# Fitting a minibinder to a DUF4398 protein

The surface covered by this binder was mostly helical, with exposed hydrophobic side chains, a few polar neighbours and a short loop carrying a phenylalanine. It belongs to a DUF4398 domain-containing protein from unclassified Candidatus Tectomicrobia. Every structure and effect on binding described here came from computation, not experiment.

Target sequence: MGTKMKKIWVVSFLSVSLGLLGGAPAFAQSCVDFIARMKTAAPGVEDKAAQKDVQEAIVRAEDQLKQFQYVDCVGTAKKALLAAEKK

Starting 90-residue minibinder: NEEEEESEEEEEEIFEAQYILIEIVFRNAQRGGPSEEEVVREIKRELSPRQVRRLYNRMSRYLRKGEMNEEDRAVPYMFKRLLSRALAAQ

Folding the sequences together gives this model.
Amino acid sequence: MGTKMKKIWVVSFLSVSLGLLGGAPAFAQSCVDFIARMKTAAPGVEDKAAQKDVQEAIVRAEDQLKQFQYVDCVGTAKKALLAAEKK
Amino acid sequence: NEEEEESEEEEEEIFEAQYILIEIVFRNAQRGGPSEEEVVREIKRELSPRQVRRLYNRMSRYLRKGEMNEEDRAVPYMFKRLLSRALAAQ
Repeated sequence: MGTKMKKIWVVSFLSVSLGLLGGAPAFAQSCVDFIARMKTAAPGVEDKAAQKDVQEAIVRAEDQLKQFQYVDCVGTAKKALLAAEKK
Repeated sequence: NEEEEESEEEEEEIFEAQYILIEIVFRNAQRGGPSEEEVVREIKRELSPRQVRRLYNRMSRYLRKGEMNEEDRAVPYMFKRLLSRALAAQ
């Protein structure tokens, strides 16, 4: 009786139950969700320099999404949203 | 040579196919223990064999370029496995 099937499926399930969604499918969905959040937030950013930073982050995150770099995409988006909130 | 495949319409079609794939896989992961067979059936229902093949080939190209760090590779490898089964399964 092996206990060897631990990684692929267990990680996916546990990751889905987190708010941040760890695990492989969660990163792809989070990338998509964070890009949408940046696009929604960008018009409301009053500081022009900060707004430009968000717009550039959108471009970069979408490029990362097109290259299947979902972890990098999430990182790019989270950093930009956090920075824009601190303005 | 990828330029011949980069028309704007083809890029958008592949991008839309990617969005559909992401939604299918994420939705099934949330169901708590989806069978891979069930995910593959949904992929075959929602994406054409051509879209599946193009996504698979594009992911393979990016993985081969060696510009993707190790953390980023996990998702496209998992997606490729699902896409491969969708292409092979009848």

The binder's helix 1 lay across target Pro25, Val32 and Leu65, while helix 3 met target Phe68. Helix 4 covered target Tyr70 and hydrogen-bonded to the backbone there. Each round mutated the working design, meaning the best so far, and was judged against it.

## Round 1: p.Gln18Asp, p.Glu71Val, p.Asp72Ser, p.Phe79Ser

These four mutations produced a large predicted loss, leaving no reliable model of the complex. Binder Gln18 had hydrogen-bonded to target Tyr70 and the Leu65 backbone. On helix 4, Glu71 had touched target Val71, Asp72 had bonded to the backbone of target residues 70–72, and Phe79 had rested on target Ala28 and Tyr70. Any of these changes could have been responsible.

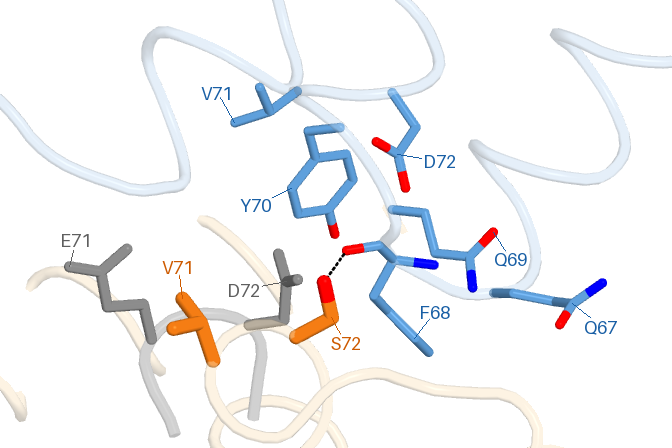
Binder p.Asp72Ser and p.Glu71Val near target Gln69, Tyr70 and Val71, with old side chains gray, new ones orange and target residues blue. These views use one predicted model apiece and draw its polar contacts as dashes; only those that persist from model to model count as bonds in the text.

## Round 2: p.Tyr19Met, p.Val25Ala, p.Glu36Leu, p.Asp72Ser

This set also gave a large predicted loss, and the binder could not be placed with confidence. On helix 1, Tyr19 had covered target Val32 and Leu65, and Val25 had met target Pro25. Glu36, on helix 2, had no consistent partner. Shrinking three interface side chains together may have removed too much contact.

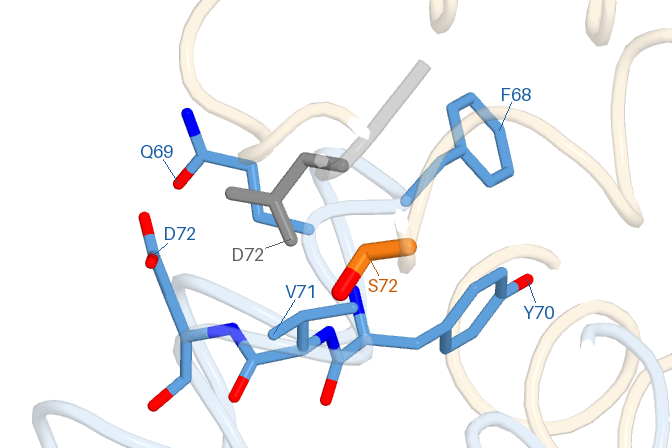
Binder p.Asp72Ser, overlaid on the earlier pose, beside target Gln69, Tyr70 and Val71.

## Round 3: p.Gln18Glu, p.Arg58Ile

The pair caused a large predicted loss, with no dependable pose. Glutamate resembles glutamine but normally cannot donate a hydrogen bond, as binder Gln18 presumably had to the target Leu65 backbone. On helix 3, isoleucine also replaced the long Arg58 side chain that had lain against target Phe68, so either mutation could have mattered.

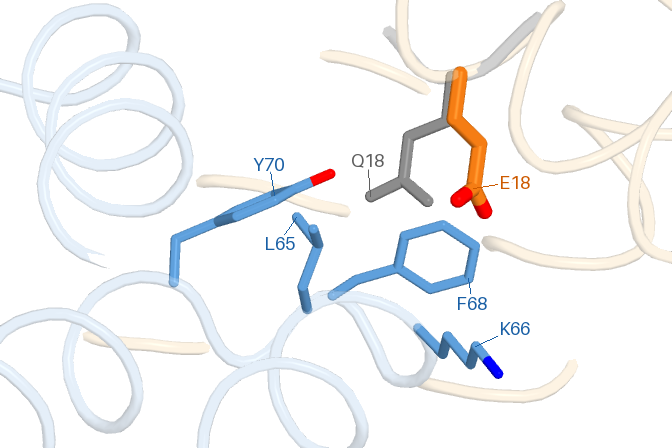
Binder p.Gln18Glu, overlaid on the earlier pose, among target Leu65, Phe68 and Tyr70.

## Round 4: p.Phe15His, p.Val40Ala, p.Arg58Lys

A predicted gain followed, and all three mutations entered the working design. On helix 1, Phe15 had leaned on target Leu65 and Lys66, whereas the smaller, more polar histidine only grazed Leu65. Binder Lys58 preserved the contact with target Phe68, and position 40 lay outside the interface on helix 2. Elsewhere, binder Ala29 reached target Pro25 and binder Met78 reached target Leu21. The contacts did not single out a cause.

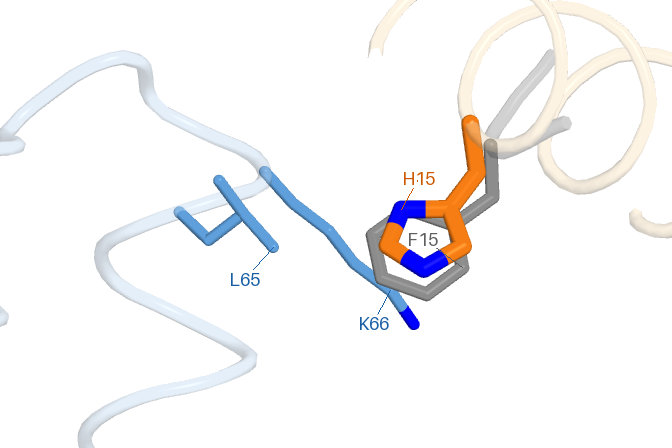
Binder p.Phe15His next to target Leu65 and Lys66.

## Round 5: p.Gln18Asn, p.Tyr19Leu, p.Ala29Gly

Predicted binding was essentially unchanged, so these helix 1 mutations were not kept. Asn18, a shorter amide, maintained the hydrogen bonds to target Tyr70 and the Leu65 backbone. Binder Leu19 only skimmed target Val32 and Leu65, and Gly29 gave up target Leu18 and Pro25. New packing, including binder Leu55 against target Phe68, may have compensated.

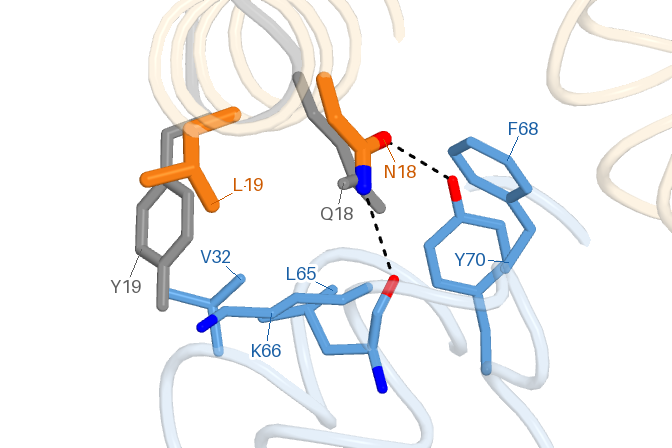
Binder p.Gln18Asn and p.Tyr19Leu with target Val32, Leu65, Phe68 and Tyr70.

## Round 6: p.Pro76Thr

On its own, p.Pro76Thr delivered a predicted gain and was carried forward. The proline on helix 4 had sat against target Phe68, while threonine only brushed Phe68 and Tyr70. Elsewhere, binder His15 and Tyr19 gained hydrogen bonds to target Glu62 and binder Leu55 met target Phe68, although binder Gln18 lost its bond to target Tyr70. Threonine restores the backbone NH that proline lacks, which may have let the helices settle differently.

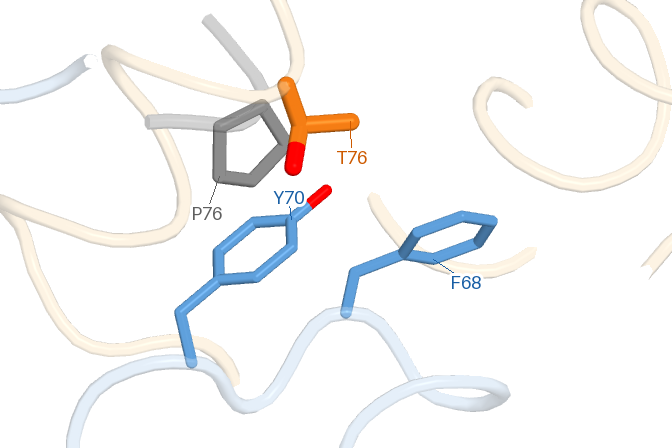
Binder p.Pro76Thr beside target Phe68 and Tyr70.

## Round 7: p.Lys58Gln, p.Thr76Tyr

The result was a large predicted loss, without a trustworthy complex. Binder Lys58 had hydrogen-bonded to the target Lys66 backbone while lying against Phe68, and glutamine may have been too short to do both. Tyrosine may also have crowded target Phe68 and Tyr70, where the compact proline and threonine had fitted.

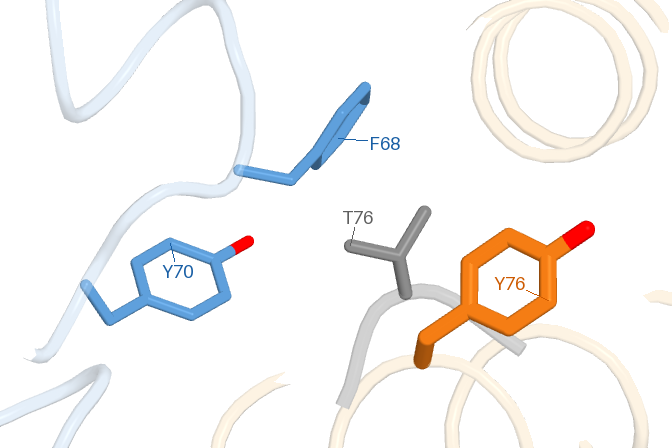
Binder p.Thr76Tyr beside target Phe68 and Tyr70.

## Round 8: p.His15Glu, p.Tyr62Trp, p.Asp72Ile, p.Ala74Phe

Together these brought a large predicted loss and an uncertain pose. Binder His15 had bonded to target Glu62, which a glutamate might repel. Isoleucine could not reproduce binder Asp72's hydrogen bonds to the target backbone. The other mutations added bulk at helix 3's Tyr62, which had met target Gln67 and Phe68, and at helix 4's Ala74, which had no regular contact.

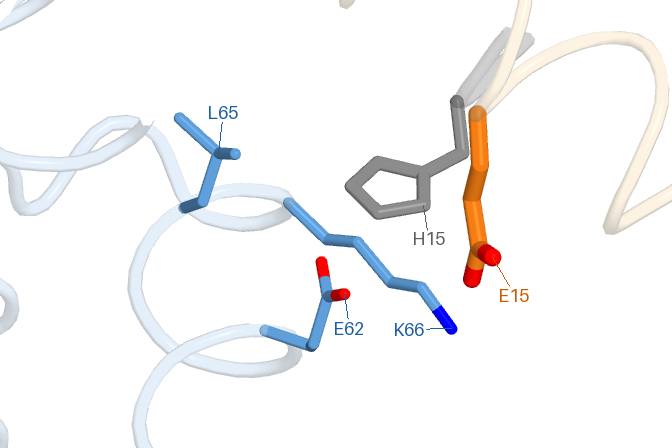
Binder p.His15Glu, overlaid on the earlier pose, near target Glu62, Leu65 and Lys66.

## Round 9: p.Glu11Gln, p.Glu71Ile, p.Asp72Val

Replacing these three acidic residues led to a large predicted loss, and no convincing pose emerged. On helix 1, Glu11 had hardly reached target Lys66, while helix 4's Glu71 had touched target Phe27. Binder Asp72 was the likelier source of trouble, since valine's side chain cannot accept hydrogen bonds from the backbone of target Tyr70 and Val71.

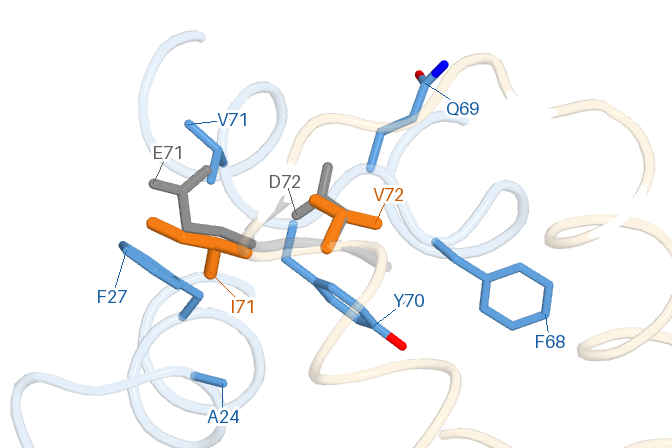
Binder p.Asp72Val and p.Glu71Ile, overlaid on the earlier pose, near target Phe27, Tyr70 and Val71.

## Round 10: p.Phe79Leu

The single mutation p.Phe79Leu was enough for a large predicted loss, with no reliable placement of the binder. Its helix 4 phenylalanine had rested against target Ala28 and Tyr70. Leucine is also hydrophobic, which suggests that the ring's size or flat shape mattered, whether for meeting the target or for supporting the binder's fold.

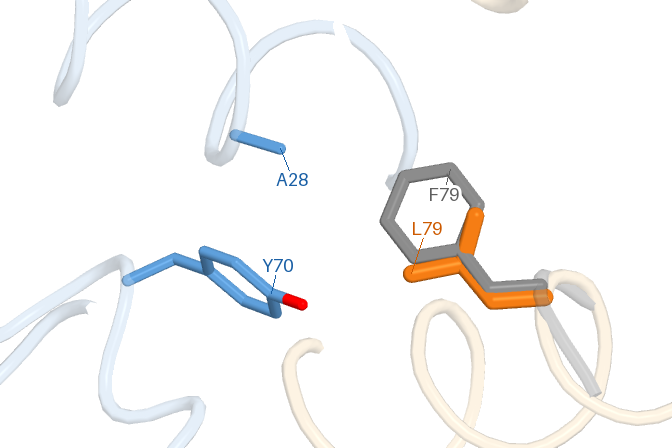
Binder p.Phe79Leu, overlaid on the earlier pose, with target Ala28 and Tyr70.

## Round 11: p.Gln18His, p.Phe26Ser

These helix 1 mutations yielded a predicted gain and joined the working design. His18 gave up glutamine's bond to the target Leu65 backbone but stayed against Leu65 and Phe68, adding packing and a hydrogen bond with Tyr70. A small polar ring plausibly suited that aromatic neighbourhood. Binder Ser26 still touched target Gln29 but shed phenylalanine's contacts with Pro25 and Ala26. Neither mutation was tested alone.

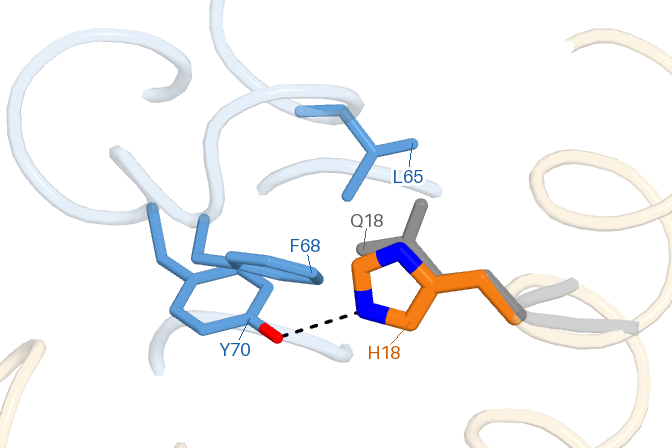
Binder p.Gln18His among target Leu65, Phe68 and Tyr70, with the old binder overlaid on the new pose.

## Round 12: p.Tyr19Leu, p.Ser26Asn, p.Asp72Asn

The prediction stayed about level, and the working design stood. In a shifted pose, binder Asn72 retained the backbone bonds to target Tyr70 and Val71 and added a bond to the target's own Asp72, suggesting that a negative charge was dispensable here. Binder Asn26 hydrogen-bonded to target Gln29. Against that, binder Leu19 packed loosely, and positions 15 and 19 lost their bonds to target Glu62.

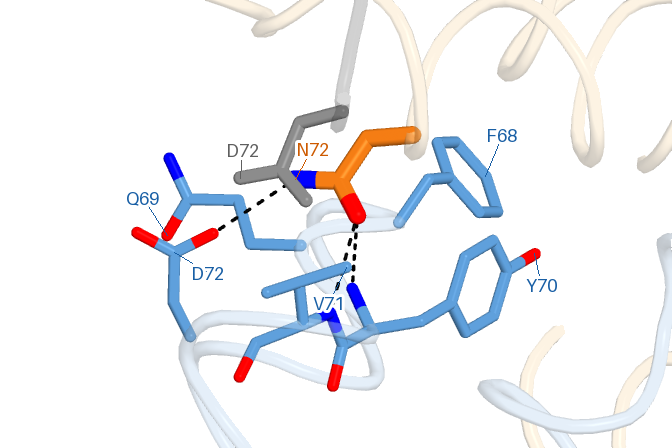
Binder p.Asp72Asn facing target Gln69, Tyr70, Val71 and Asp72.

## Round 13: p.Glu3Asn, p.Ala29Phe, p.Glu46Gly, p.Val75Thr

This combination earned a predicted gain, and all four mutations were kept. On helix 1, Ala29 had only grazed target Leu21, whereas Phe29 lay against Pro25, a common pairing of aromatic and proline rings. On helix 4, Thr75 preserved valine's packing with target Ala24 and Tyr70 and added a hydrogen bond to the Ala24 backbone. Either could have helped. Binder positions 3 and 46 made no lasting target contact.

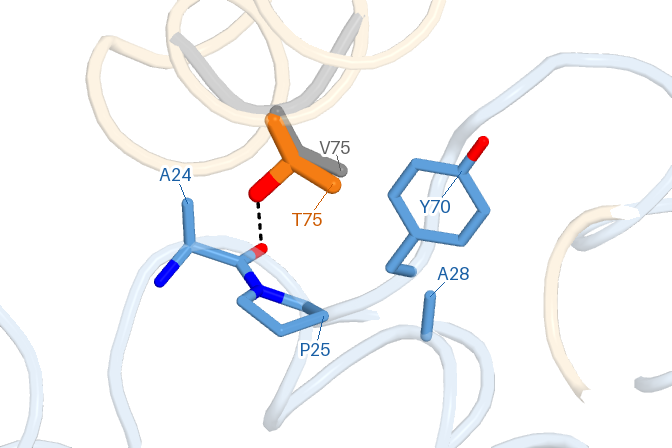
Binder p.Val75Thr near target Ala24 and Tyr70, with the old binder overlaid on the new pose.

## Round 14: p.Glu11Asn, p.Asp72Thr, p.Met78Trp

The three mutations amounted to a predicted loss. Binder Thr72 still touched target Tyr70 but lacked aspartate's backbone hydrogen bonds, the most plausible explanation. On helix 4, Trp78 covered target Ala24 and Pro25 as methionine had, so its bulk found no new partner. Binder Asn11 dropped a marginal contact with target Lys66.

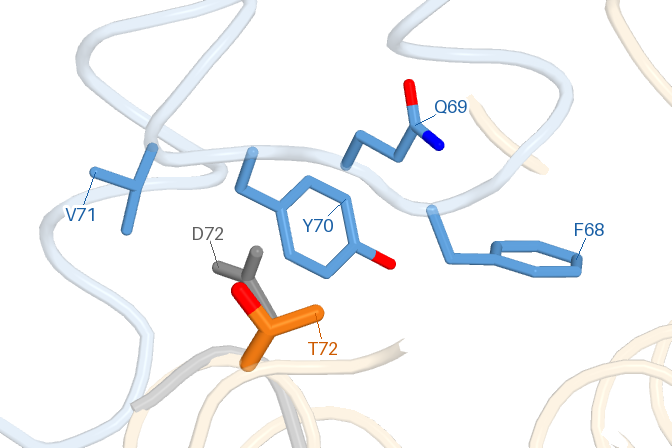
Binder p.Asp72Thr beside target Gln69, Tyr70 and Val71.

## Round 15: p.Ile22Tyr, p.Phe29Tyr, p.Asp72Ser

Here the predicted loss was large. Helix 1's Ile22 had fitted against target Ala28 and Val32, but tyrosine reached Ser30, Cys31 and Val32, and the pose shifted. Binder residues 25 and 29 moved from target Pro25 to Phe27. Binder Ser72 kept the backbone bonds to target Tyr70 and Val71, so displacement by the bulky Tyr22 seemed the likelier cause.

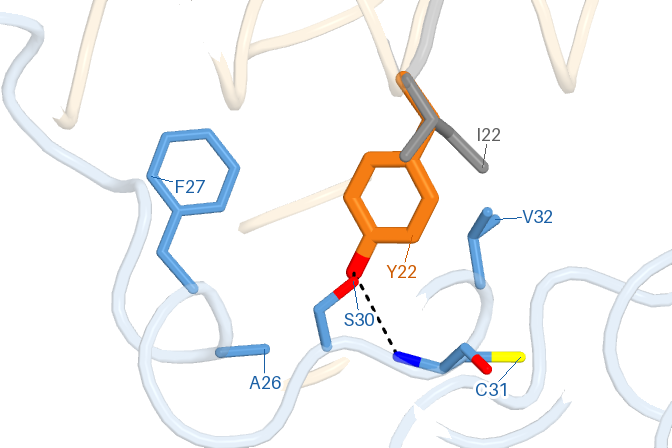
Binder p.Ile22Tyr near target Ser30, Cys31 and Val32, with the old binder overlaid on the new pose.

## Round 16: p.Val25Phe, p.Lys58Trp, p.Asn69Glu

A predicted loss came with this trio. Both new aromatics kept their predecessors' partners: target Pro25 for Phe25, and target Phe68 and the Lys66 backbone for Trp58. In a binder loop, Asn69 had lightly touched target Val71, whereas Glu69 put a negative charge near target Asp72. Repulsion may therefore have contributed.

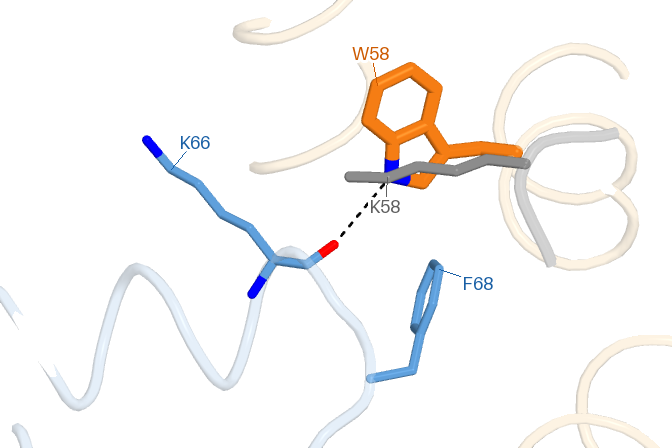
Binder p.Lys58Trp with target Lys66 and Phe68.

## Round 17: p.Tyr19Ser, p.Phe29Asp, p.Met68Arg

These polar replacements registered a predicted loss. Binder Ser19 reached none of tyrosine's partners, target Val32, Glu62 and Leu65, and binder His15 lost its Glu62 bond too. Binder Asp29 traded target Pro25 for Leu21, while Arg68, in a binder loop, abandoned methionine's contact with target Phe68. Thinner hydrophobic packing probably played a part.

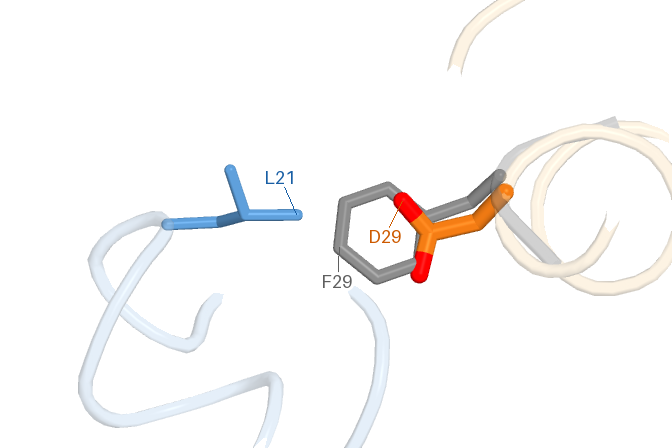
Binder p.Phe29Asp near target Leu21, with the old binder overlaid on the new pose.

## Round 18: p.His18Tyr, p.Tyr19Leu

Mutating these neighbours incurred a large predicted loss. Binder Tyr18 kept histidine's contacts, but Leu19 held only target Val32, and the hydrogen bonds to target Glu62 disappeared. Binder Leu55 also left target Phe68. Because Leu19 had appeared in two neutral rounds, its lost contacts did not fully explain the drop, and the larger ring at position 18 may have contributed.

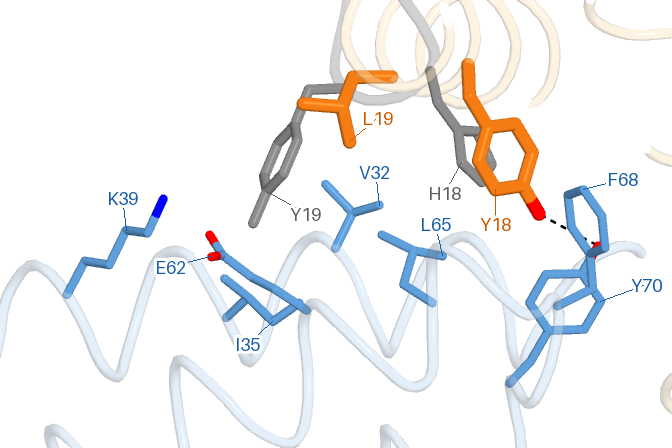
Binder p.His18Tyr and p.Tyr19Leu among target Val32, Glu62, Leu65, Phe68 and Tyr70.

## Round 19: p.Ile22Lys, p.Phe29Trp, p.Gly33Tyr, p.Asp72Leu

The outcome was a large predicted loss, with no credible pose. Binder Lys22 introduced charge where isoleucine had met target Ala28 and Val32, and Leu72 removed the group that had bonded to the target backbone. Binder Trp29 enlarged the ring that had covered target Pro25, and Tyr33 replaced a loop glycine outside the interface. Their effects could not be separated.

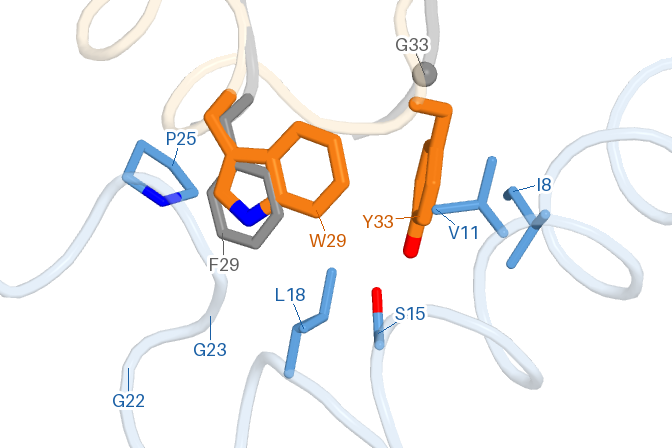
Binder p.Phe29Trp and p.Gly33Tyr, overlaid on the earlier pose, near target Leu18, Gly22 and Pro25.

## The final design

The best design came from round 13 and represented a large predicted gain over the start, with a confidently modelled interface. It carried p.Glu3Asn, p.Phe15His, p.Gln18His, p.Phe26Ser, p.Ala29Phe, p.Val40Ala, p.Glu46Gly, p.Arg58Lys, p.Val75Thr and p.Pro76Thr.

Final sequence: NENEEESEEEEEEIHEAHYILIEIVSRNFQRGGPSEEEVAREIKRGLSPRQVRRLYNKMSRYLRKGEMNEEDRATTYMFKRLLSRALAAQ

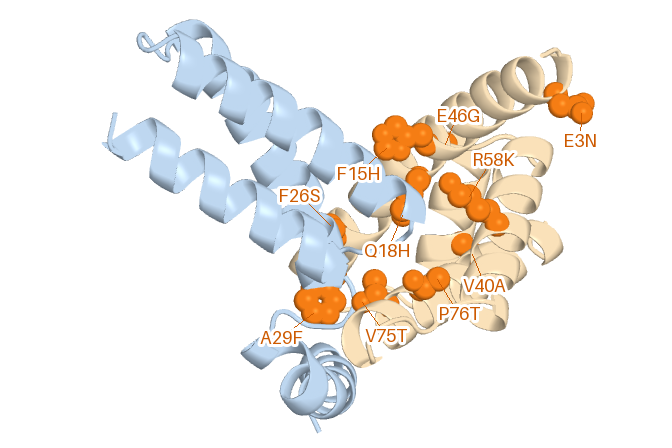
The final complex, with the target pale blue, the binder pale orange and side chains that differ from the start as orange spheres.

## What this target wants from a binder

On helix 4, the predictions favored phenylalanine over leucine at 79 and threonine over proline at 76, the only preferences isolated by single mutations. At binder position 72 they favored aspartate or asparagine, accepting hydrogen bonds from the backbone of target Tyr70 and Val71. Serine could make those bonds but appeared only in predicted losses. Binder Thr75 combined packing with a bond to target Ala24.

On helix 1, the favored design offered His15 and Tyr19 as hydrogen-bond partners for target Glu62, and compact, polar His18 for target Tyr70. Hydrophobic Ile22 covered target Ala28 and Val32, while binder Val25 and Phe29 covered target Pro25. Binder Leu55, Lys58, Met59, Tyr62 and Met68 surrounded target Phe68 with their nonpolar surfaces.

With the caution that these changes came in groups, the predictions argued against acidic residues at binder positions 15, 18 and 69, tyrosine at 18, 22 and 76, lysine at 22, and threonine or hydrophobic side chains at 72.